User: The target is a bacterial heavy-metal-associated domain-containing protein, the putative copper metallochaperone CopZ.

Target sequence: MIFEVANIECQNCANTIKNALCDDFGDISIDFSFNPRRLSVELKDDEIEAFKDALSDLGFEVLGQIKP

Starting nanobody, numbered sequentially along the chain: QVQLVESGGALVQPGGSLRLSCAASGFTYGPIAMRWYRQAPGKEREWVAAIRIRNSFTTYEDSVKGRFTISRDDARNTVYLQMNSLKPEDTAVYYCAALEPFFDSSYGGPYVVLHWGQGTQVTVSS

Predicted starting complex, target first:
Amino acid sequence: MIFEVANIECQNCANTIKNALCDDFGDISIDFSFNPRRLSVELKDDEIEAFKDALSDLGFEVLGQIKP
Amino acid sequence: QVQLVESGGALVQPGGSLRLSCAASGFTYGPIAMRWYRQAPGKEREWVAAIRIRNSFTTYEDSVKGRFTISRDDARNTVYLQMNSLKPEDTAVYYCAALEPFFDSSYGGPYVVLHWGQGTQVTVSS
Repeated sequence: MIFEVANIECQNCANTIKNALCDDFGDISIDFSFNPRRLSVELKDDEIEAFKDALSDLGFEVLGQIKP
Repeated sequence: QVQLVESGGALVQPGGSLRLSCAASGFTYGPIAMRWYRQAPGKEREWVAAIRIRNSFTTYEDSVKGRFTISRDDARNTVYLQMNSLKPEDTAVYYCAALEPFFDSSYGGPYVVLHWGQGTQVTVSS
């Protein structure tokens, strides 16, 4: 699934997200060709809100989800 | 300054249960997640379970789902791992870890530090 995420300004932000969350939620990729940036991750339905909360704890807010 | 102190490791028989504890203190911003990792002799350290501080959401490595339960006690700043139906392959040193974000704009955004305890030995043997 793909989220639009605020405040991912540079690769250091993307690295922080990956370093903080990949153990818990699996592989994360960030596409800088969009503004706001797009974050890809495969989540179970019961993980979605926990993942959004995890991003918020790091200072990154989900603005929306891109439908397939 | 951050201190993570594990306890509760012991020798148990297959099918037995243990409860590990991790007392945590000394954070600057406070952790956003607490985790258990384990390392068997001759193997790489592996992630076992995590609990999110904000909402107590838990995640588990597939081989321990249904057998292990991570929990926390806010009042005592303590994280637990209840291990049931233990198997010989669960034998390892179990490490408590805490994920702490740091918000310092001189680094171009937030960064994280993963704090580690010293570990507690769990041995499952008949």

Model: All structures and binding effects here are computed predictions, with no experimental test behind them.

User: What does the binder mutation F103Y do?

Model: F103, in CDR3, rests against target L58. With tyrosine, predicted affinity falls, so the starting design remains the baseline. Y103 hydrogen bonds to the backbone of target D57 but leaves L58, which suggests the nonpolar contact is worth more.

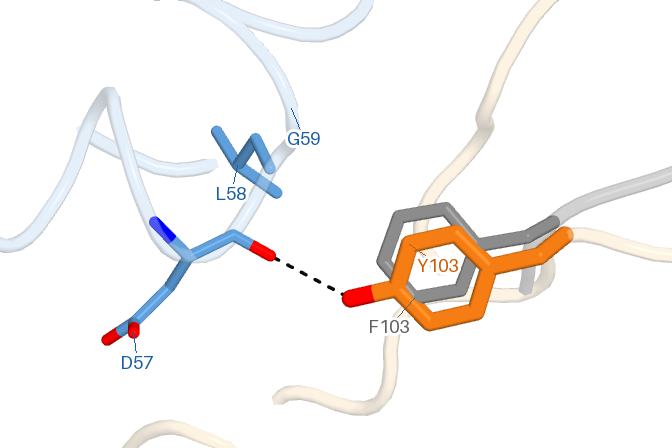
F103Y beside target D57, L58 and G59, with the old side chain gray, the new one orange and target residues blue. Here and below, any dashes link polar atoms that lie close in one sampled model; a bond that most other predictions lack is treated as absent in the text.

User: How about R54D in CDR2?

Model: R54 forms a salt bridge with target D57 and hydrogen bonds to S56 and the D53 backbone. The variant underperforms badly in silico and is dropped. It has no reliably modeled pose, but aspartate would probably be repelled by target D53 and D57.

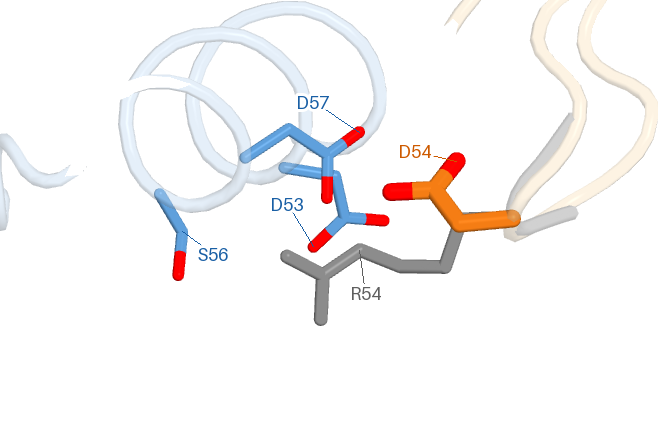
R54D laid onto the baseline pose, near target D53, S56 and D57.

User: What happens with T59R+G109Y?

Model: T59 in CDR2 only grazes target D24 and E47, while G109 in CDR3 has no consistent partner. Predicted affinity rises, and the pair joins the baseline. R59 forms a salt bridge with target E47, hydrogen bonds to the D24 backbone and lies against D24 and F25. Y109 packs against target N12 and hydrogen bonds to it. A positive charge plausibly suits this acidic patch, though the step cannot separate the two mutations.

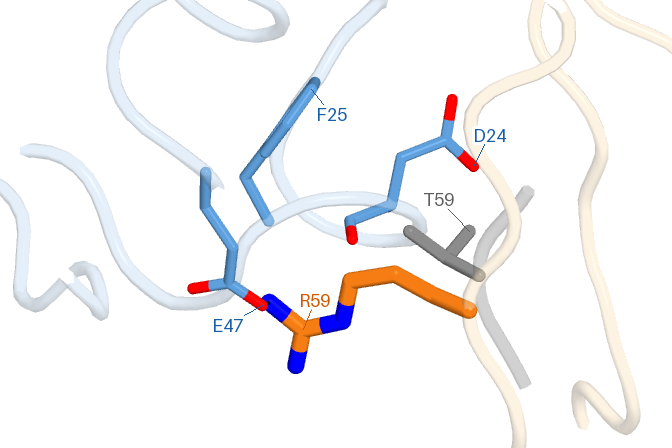
T59R with target D24, F25 and E47.

User: And R52K?

Model: R52, in CDR2, pairs with target D24 and D57 and touches F25 and A54. Lysine underperforms the baseline in silico and is set aside. It pairs with target D53 and D57, giving up D24, F25 and A54, while binder R54 and F57 also lose contacts. Withdrawing from the patch around target F25 may be the cost.

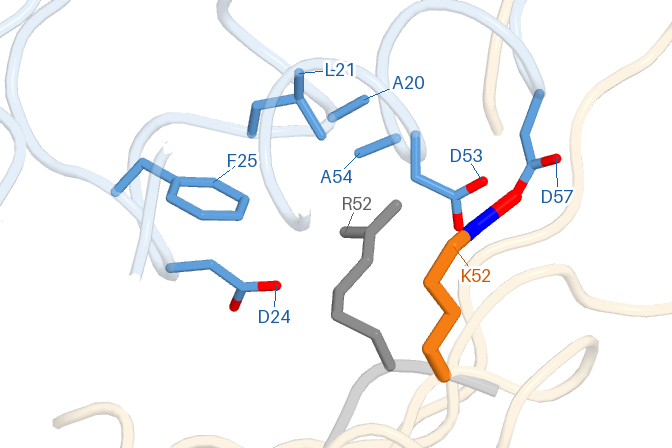
R52K among target D24, F25, D53, A54 and D57.

User: What about R52Y at the same position?

Model: This removes the arginine's salt bridges to target D24 and D57. Predicted affinity rises sharply, and Y52 enters the baseline. It nestles against target L21, D24, F25 and A54 and hydrogen bonds to D24, as does binder W47. Despite the surrounding acids, this spot is partly hydrophobic, and an aromatic ring seems to fill it better than a flexible, charged chain.

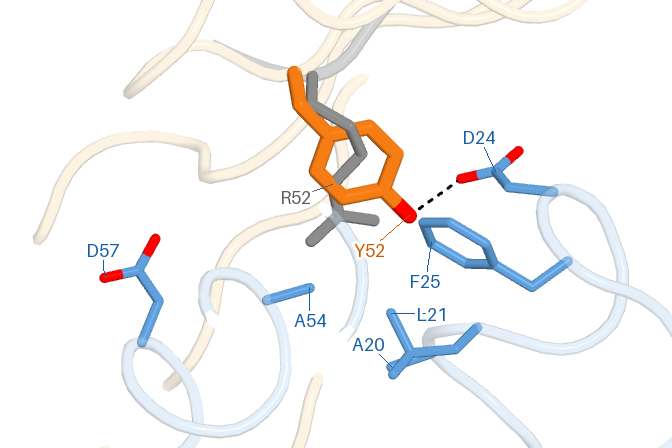
R52Y among target L21, D24, F25, A54 and D57.

User: How does N55W+Y109F fare?

Model: N55 in CDR2 hydrogen bonds to target D53, and Y109 to target N12. The pair underperforms by a wide margin in silico, so neither is kept. W55 still bonds to D53 and also packs against it, whereas F109 only brushes target N12 and C13. The tryptophan's bulk or the missing hydroxyl could be responsible.

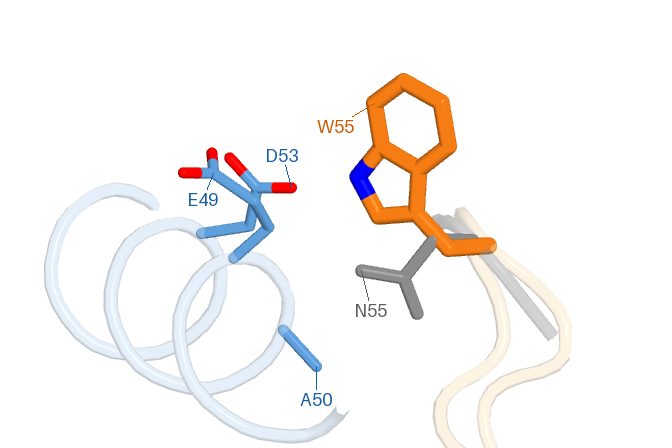
N55W beside target E49, A50 and D53.

User: What comes of L99M in CDR3?

Model: L99 sits against target A20. With methionine, predicted affinity falls, and leucine stays. M99 touches the same alanine, but binder R35 loses its salt bridge to target D23. Branched leucine may simply fit better, as the contacts offer no firm explanation.

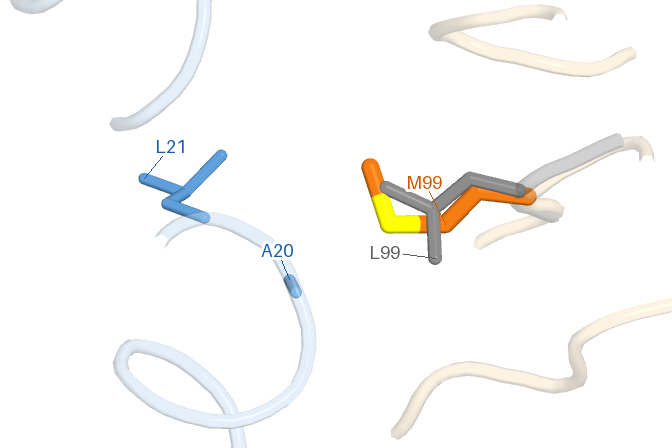
L99M near target A20 and L21.

User: Suppose the step is R35G+R59P.

Model: R35, in CDR1, pairs with target D23 and D24 and hydrogen bonds to the A20 backbone. R59 engages target E47 and the D24 backbone. Predicted affinity falls steeply, leaving the baseline as it is. No trustworthy pose emerges. Both charges are gone, glycine may leave a cavity and proline may distort the backbone, but their shares of the loss are unknown.

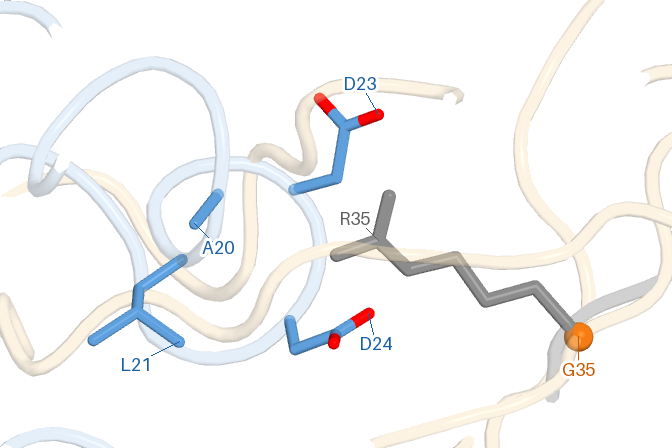
R35G laid onto the baseline pose, near target A20, L21, D23 and D24.

User: What does V112I do?

Model: V112, in CDR3, touches target A20. Isoleucine underperforms in silico and is not adopted. It reaches target T16 as well as A20, and binder A50, N55 and P101 gain contacts too. These additions do not explain the loss, although the larger side chain might fit awkwardly.

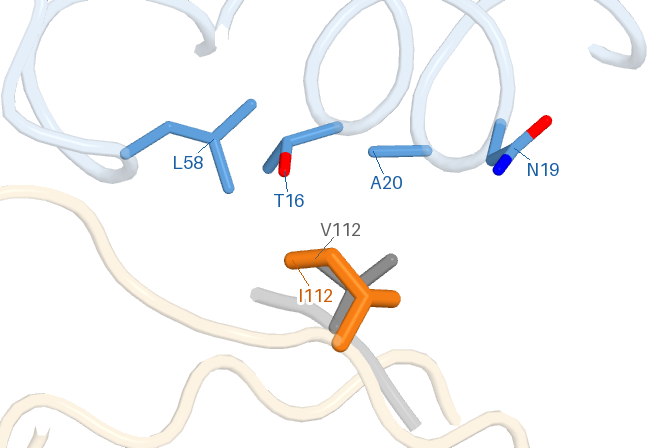
V112I with target T16, N19, A20 and L58.

User: And Y109E?

Model: Y109 lies against target N12 and hydrogen bonds to it. Predicted affinity is essentially unchanged, and the baseline keeps tyrosine. E109 touches target C13 instead. The N12 bond therefore looks dispensable, which hints, without proof, that T59R drives the earlier paired gain and N55W the paired loss.

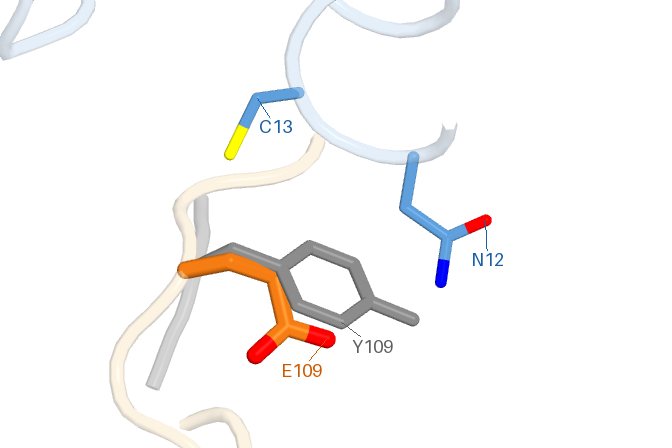
Y109E beside target N12 and C13.

User: How does R59K compare?

Model: R59 packs against target E47, forms a salt bridge with it and hydrogen bonds to the D24 backbone. Lysine outperforms it in silico and becomes part of the baseline. K59 makes the same contacts, so they do not reveal why it is preferred.

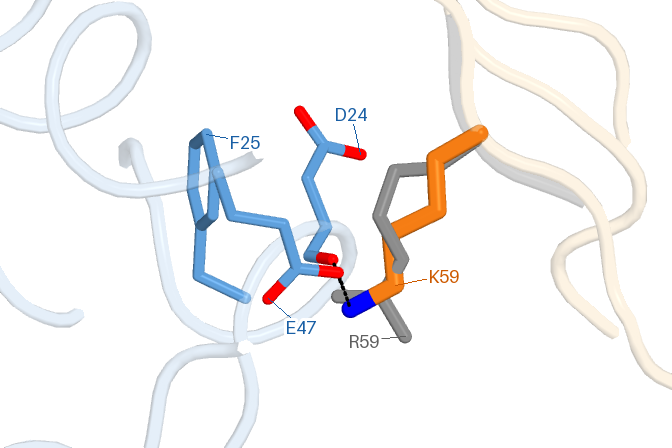
R59K with target D24, F25 and E47.

User: What is the effect of Y52F?

Model: Y52 contacts target L21, D24, F25 and A54, with a hydrogen bond to D24. Predicted affinity holds about level, and tyrosine stays. F52 loses that bond and the L21 contact but retains the other packing. The ring, more than its hydroxyl, appears to supply the benefit here.

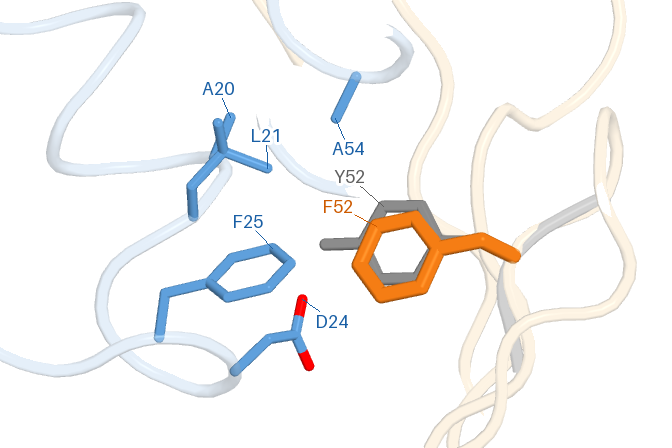
Y52F among target L21, D24, F25 and A54.

User: What about R35W?

Model: R35 holds target D23 and D24 through salt bridges and A20 through a backbone hydrogen bond. Tryptophan brings a large fall in predicted affinity and is discarded. W35 packs against D24 and bonds to it, but the binder's framework suffers: Y37 loses its hydrogen bond to target D23, and W47 loses its D23 contact and D24 bond. The bulky ring probably crowds these neighbors.

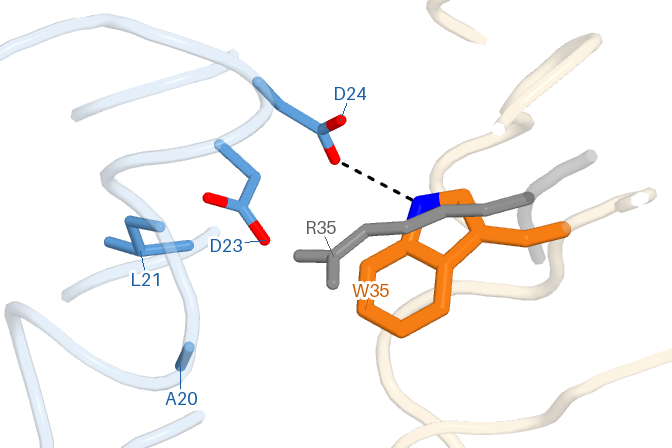
R35W near target A20, L21, D23 and D24.

User: How does F57Y+L99G turn out?

Model: F57 in CDR2 lies across target F25, E47 and A50, and L99 covers target A20. In silico the pair underperforms severely, so the baseline stands. Y57 keeps F25 and A50 and hydrogen bonds to E47, while G99 makes no lasting contact and binder R35 loses its bridge to target D23. A gap over A20 is a plausible cause, though F57Y may contribute.

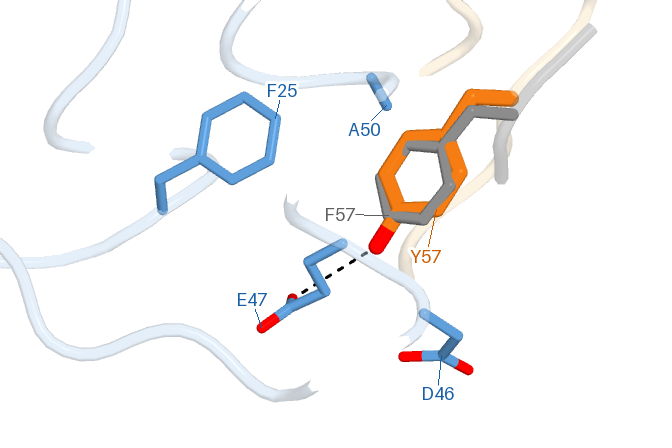
F57Y with target F25, D46, E47 and A50.

User: And the mutation V112S?

Model: In the baseline, V112 touches target N19 and A20. Predicted affinity hardly moves, and valine is retained. Serine only skims target T16, A20 and L58, while binder Y37 and P101 gain packing and R35 loses its bridge to target D23. Taken with V112I, this suggests the position tolerates a smaller side chain more readily than a larger one.

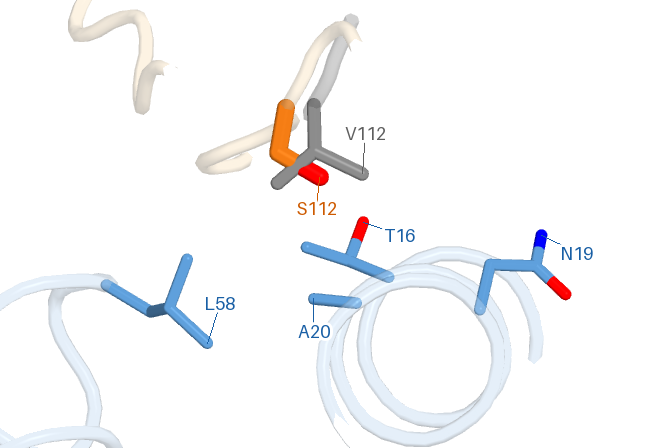
V112S with target T16, N19, A20 and L58.

User: What happens in the step Y52I+R54N?

Model: Y52 fills the patch formed by target L21, D24, F25 and A54, and R54 pairs with target D53 and D57. Predicted affinity falls far below the baseline, and neither mutation is carried forward. I52 reaches only F25, and N54 makes just a hydrogen bond to D57. Lost aromatic packing and lost charge pairing could each matter.

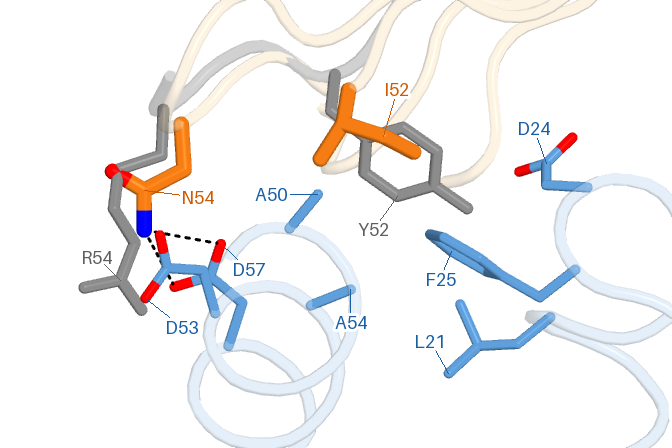
Y52I+R54N among target L21, D24, F25, D53, A54 and D57.

User: What does R35H do?

Model: It replaces the arginine that engages target A20, D23 and D24. The variant performs about equally in silico, so R35 remains. H35 merely rests against D24 and binder W47 loses its bond to that residue, but binder Y37 and K59 gain packing. The salt bridges at position 35 thus seem replaceable, and fit may count for more than charge.

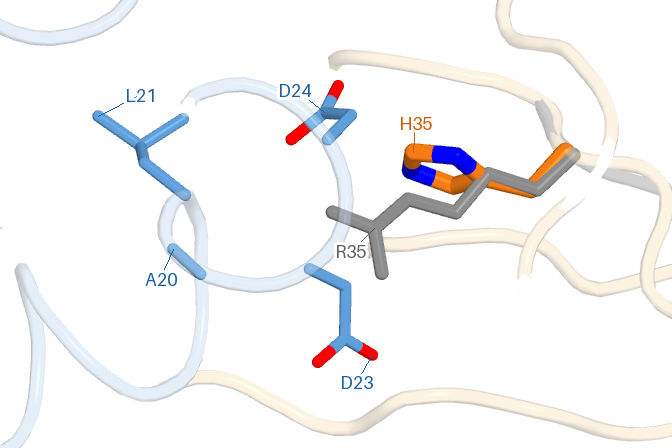
R35H near target A20, L21, D23 and D24.

User: Which design comes out best overall?

Model: The one carrying R52Y+T59K+G109Y, whose predicted affinity is far above that of the starting nanobody.

Its sequence: QVQLVESGGALVQPGGSLRLSCAASGFTYGPIAMRWYRQAPGKEREWVAAIYIRNSFTKYEDSVKGRFTISRDDARNTVYLQMNSLKPEDTAVYYCAALEPFFDSSYGYPYVVLHWGQGTQVTVSS

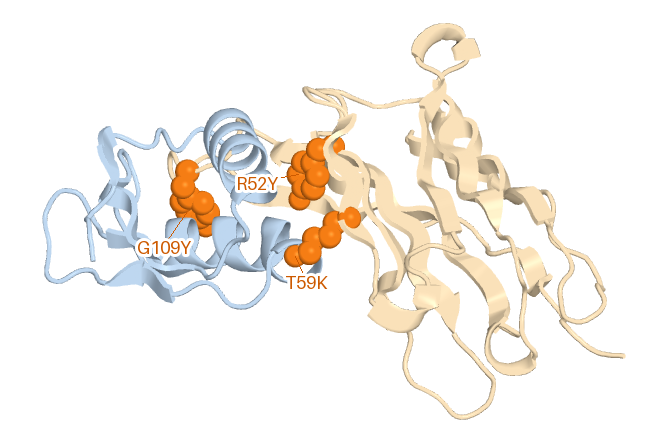
The whole final complex, with the target pale blue, the binder pale orange and side chains that differ from the start as orange spheres.

User: What does this target want from a binder?

Model: The predictions favor aromatic packing flanked by positive charges, mostly in CDR2. Binder position 52 does best with tyrosine or phenylalanine against target F25 and A54, with binder F57 packing alongside. Around them, binder R54 pairs with target D53 and D57, and position 59 reaches target E47, preferably with lysine.

Near target A20, D23 and D24, the models favor arginine or histidine at binder position 35, leaving room for framework Y37 and W47. In CDR3 they prefer leucine at 99 over target A20 and phenylalanine at 103 against target L58. Other positions are more forgiving: 109 accepts tyrosine or glutamate, and 112 valine or serine.

The predictions argue against an acid at 54, a basic residue at 52, tryptophan at 35, and even the conservative-looking L99M, F103Y and V112I. They also disfavor N55W+Y109F, R35G+R59P, F57Y+L99G and Y52I+R54N, though that evidence applies only to the pairs.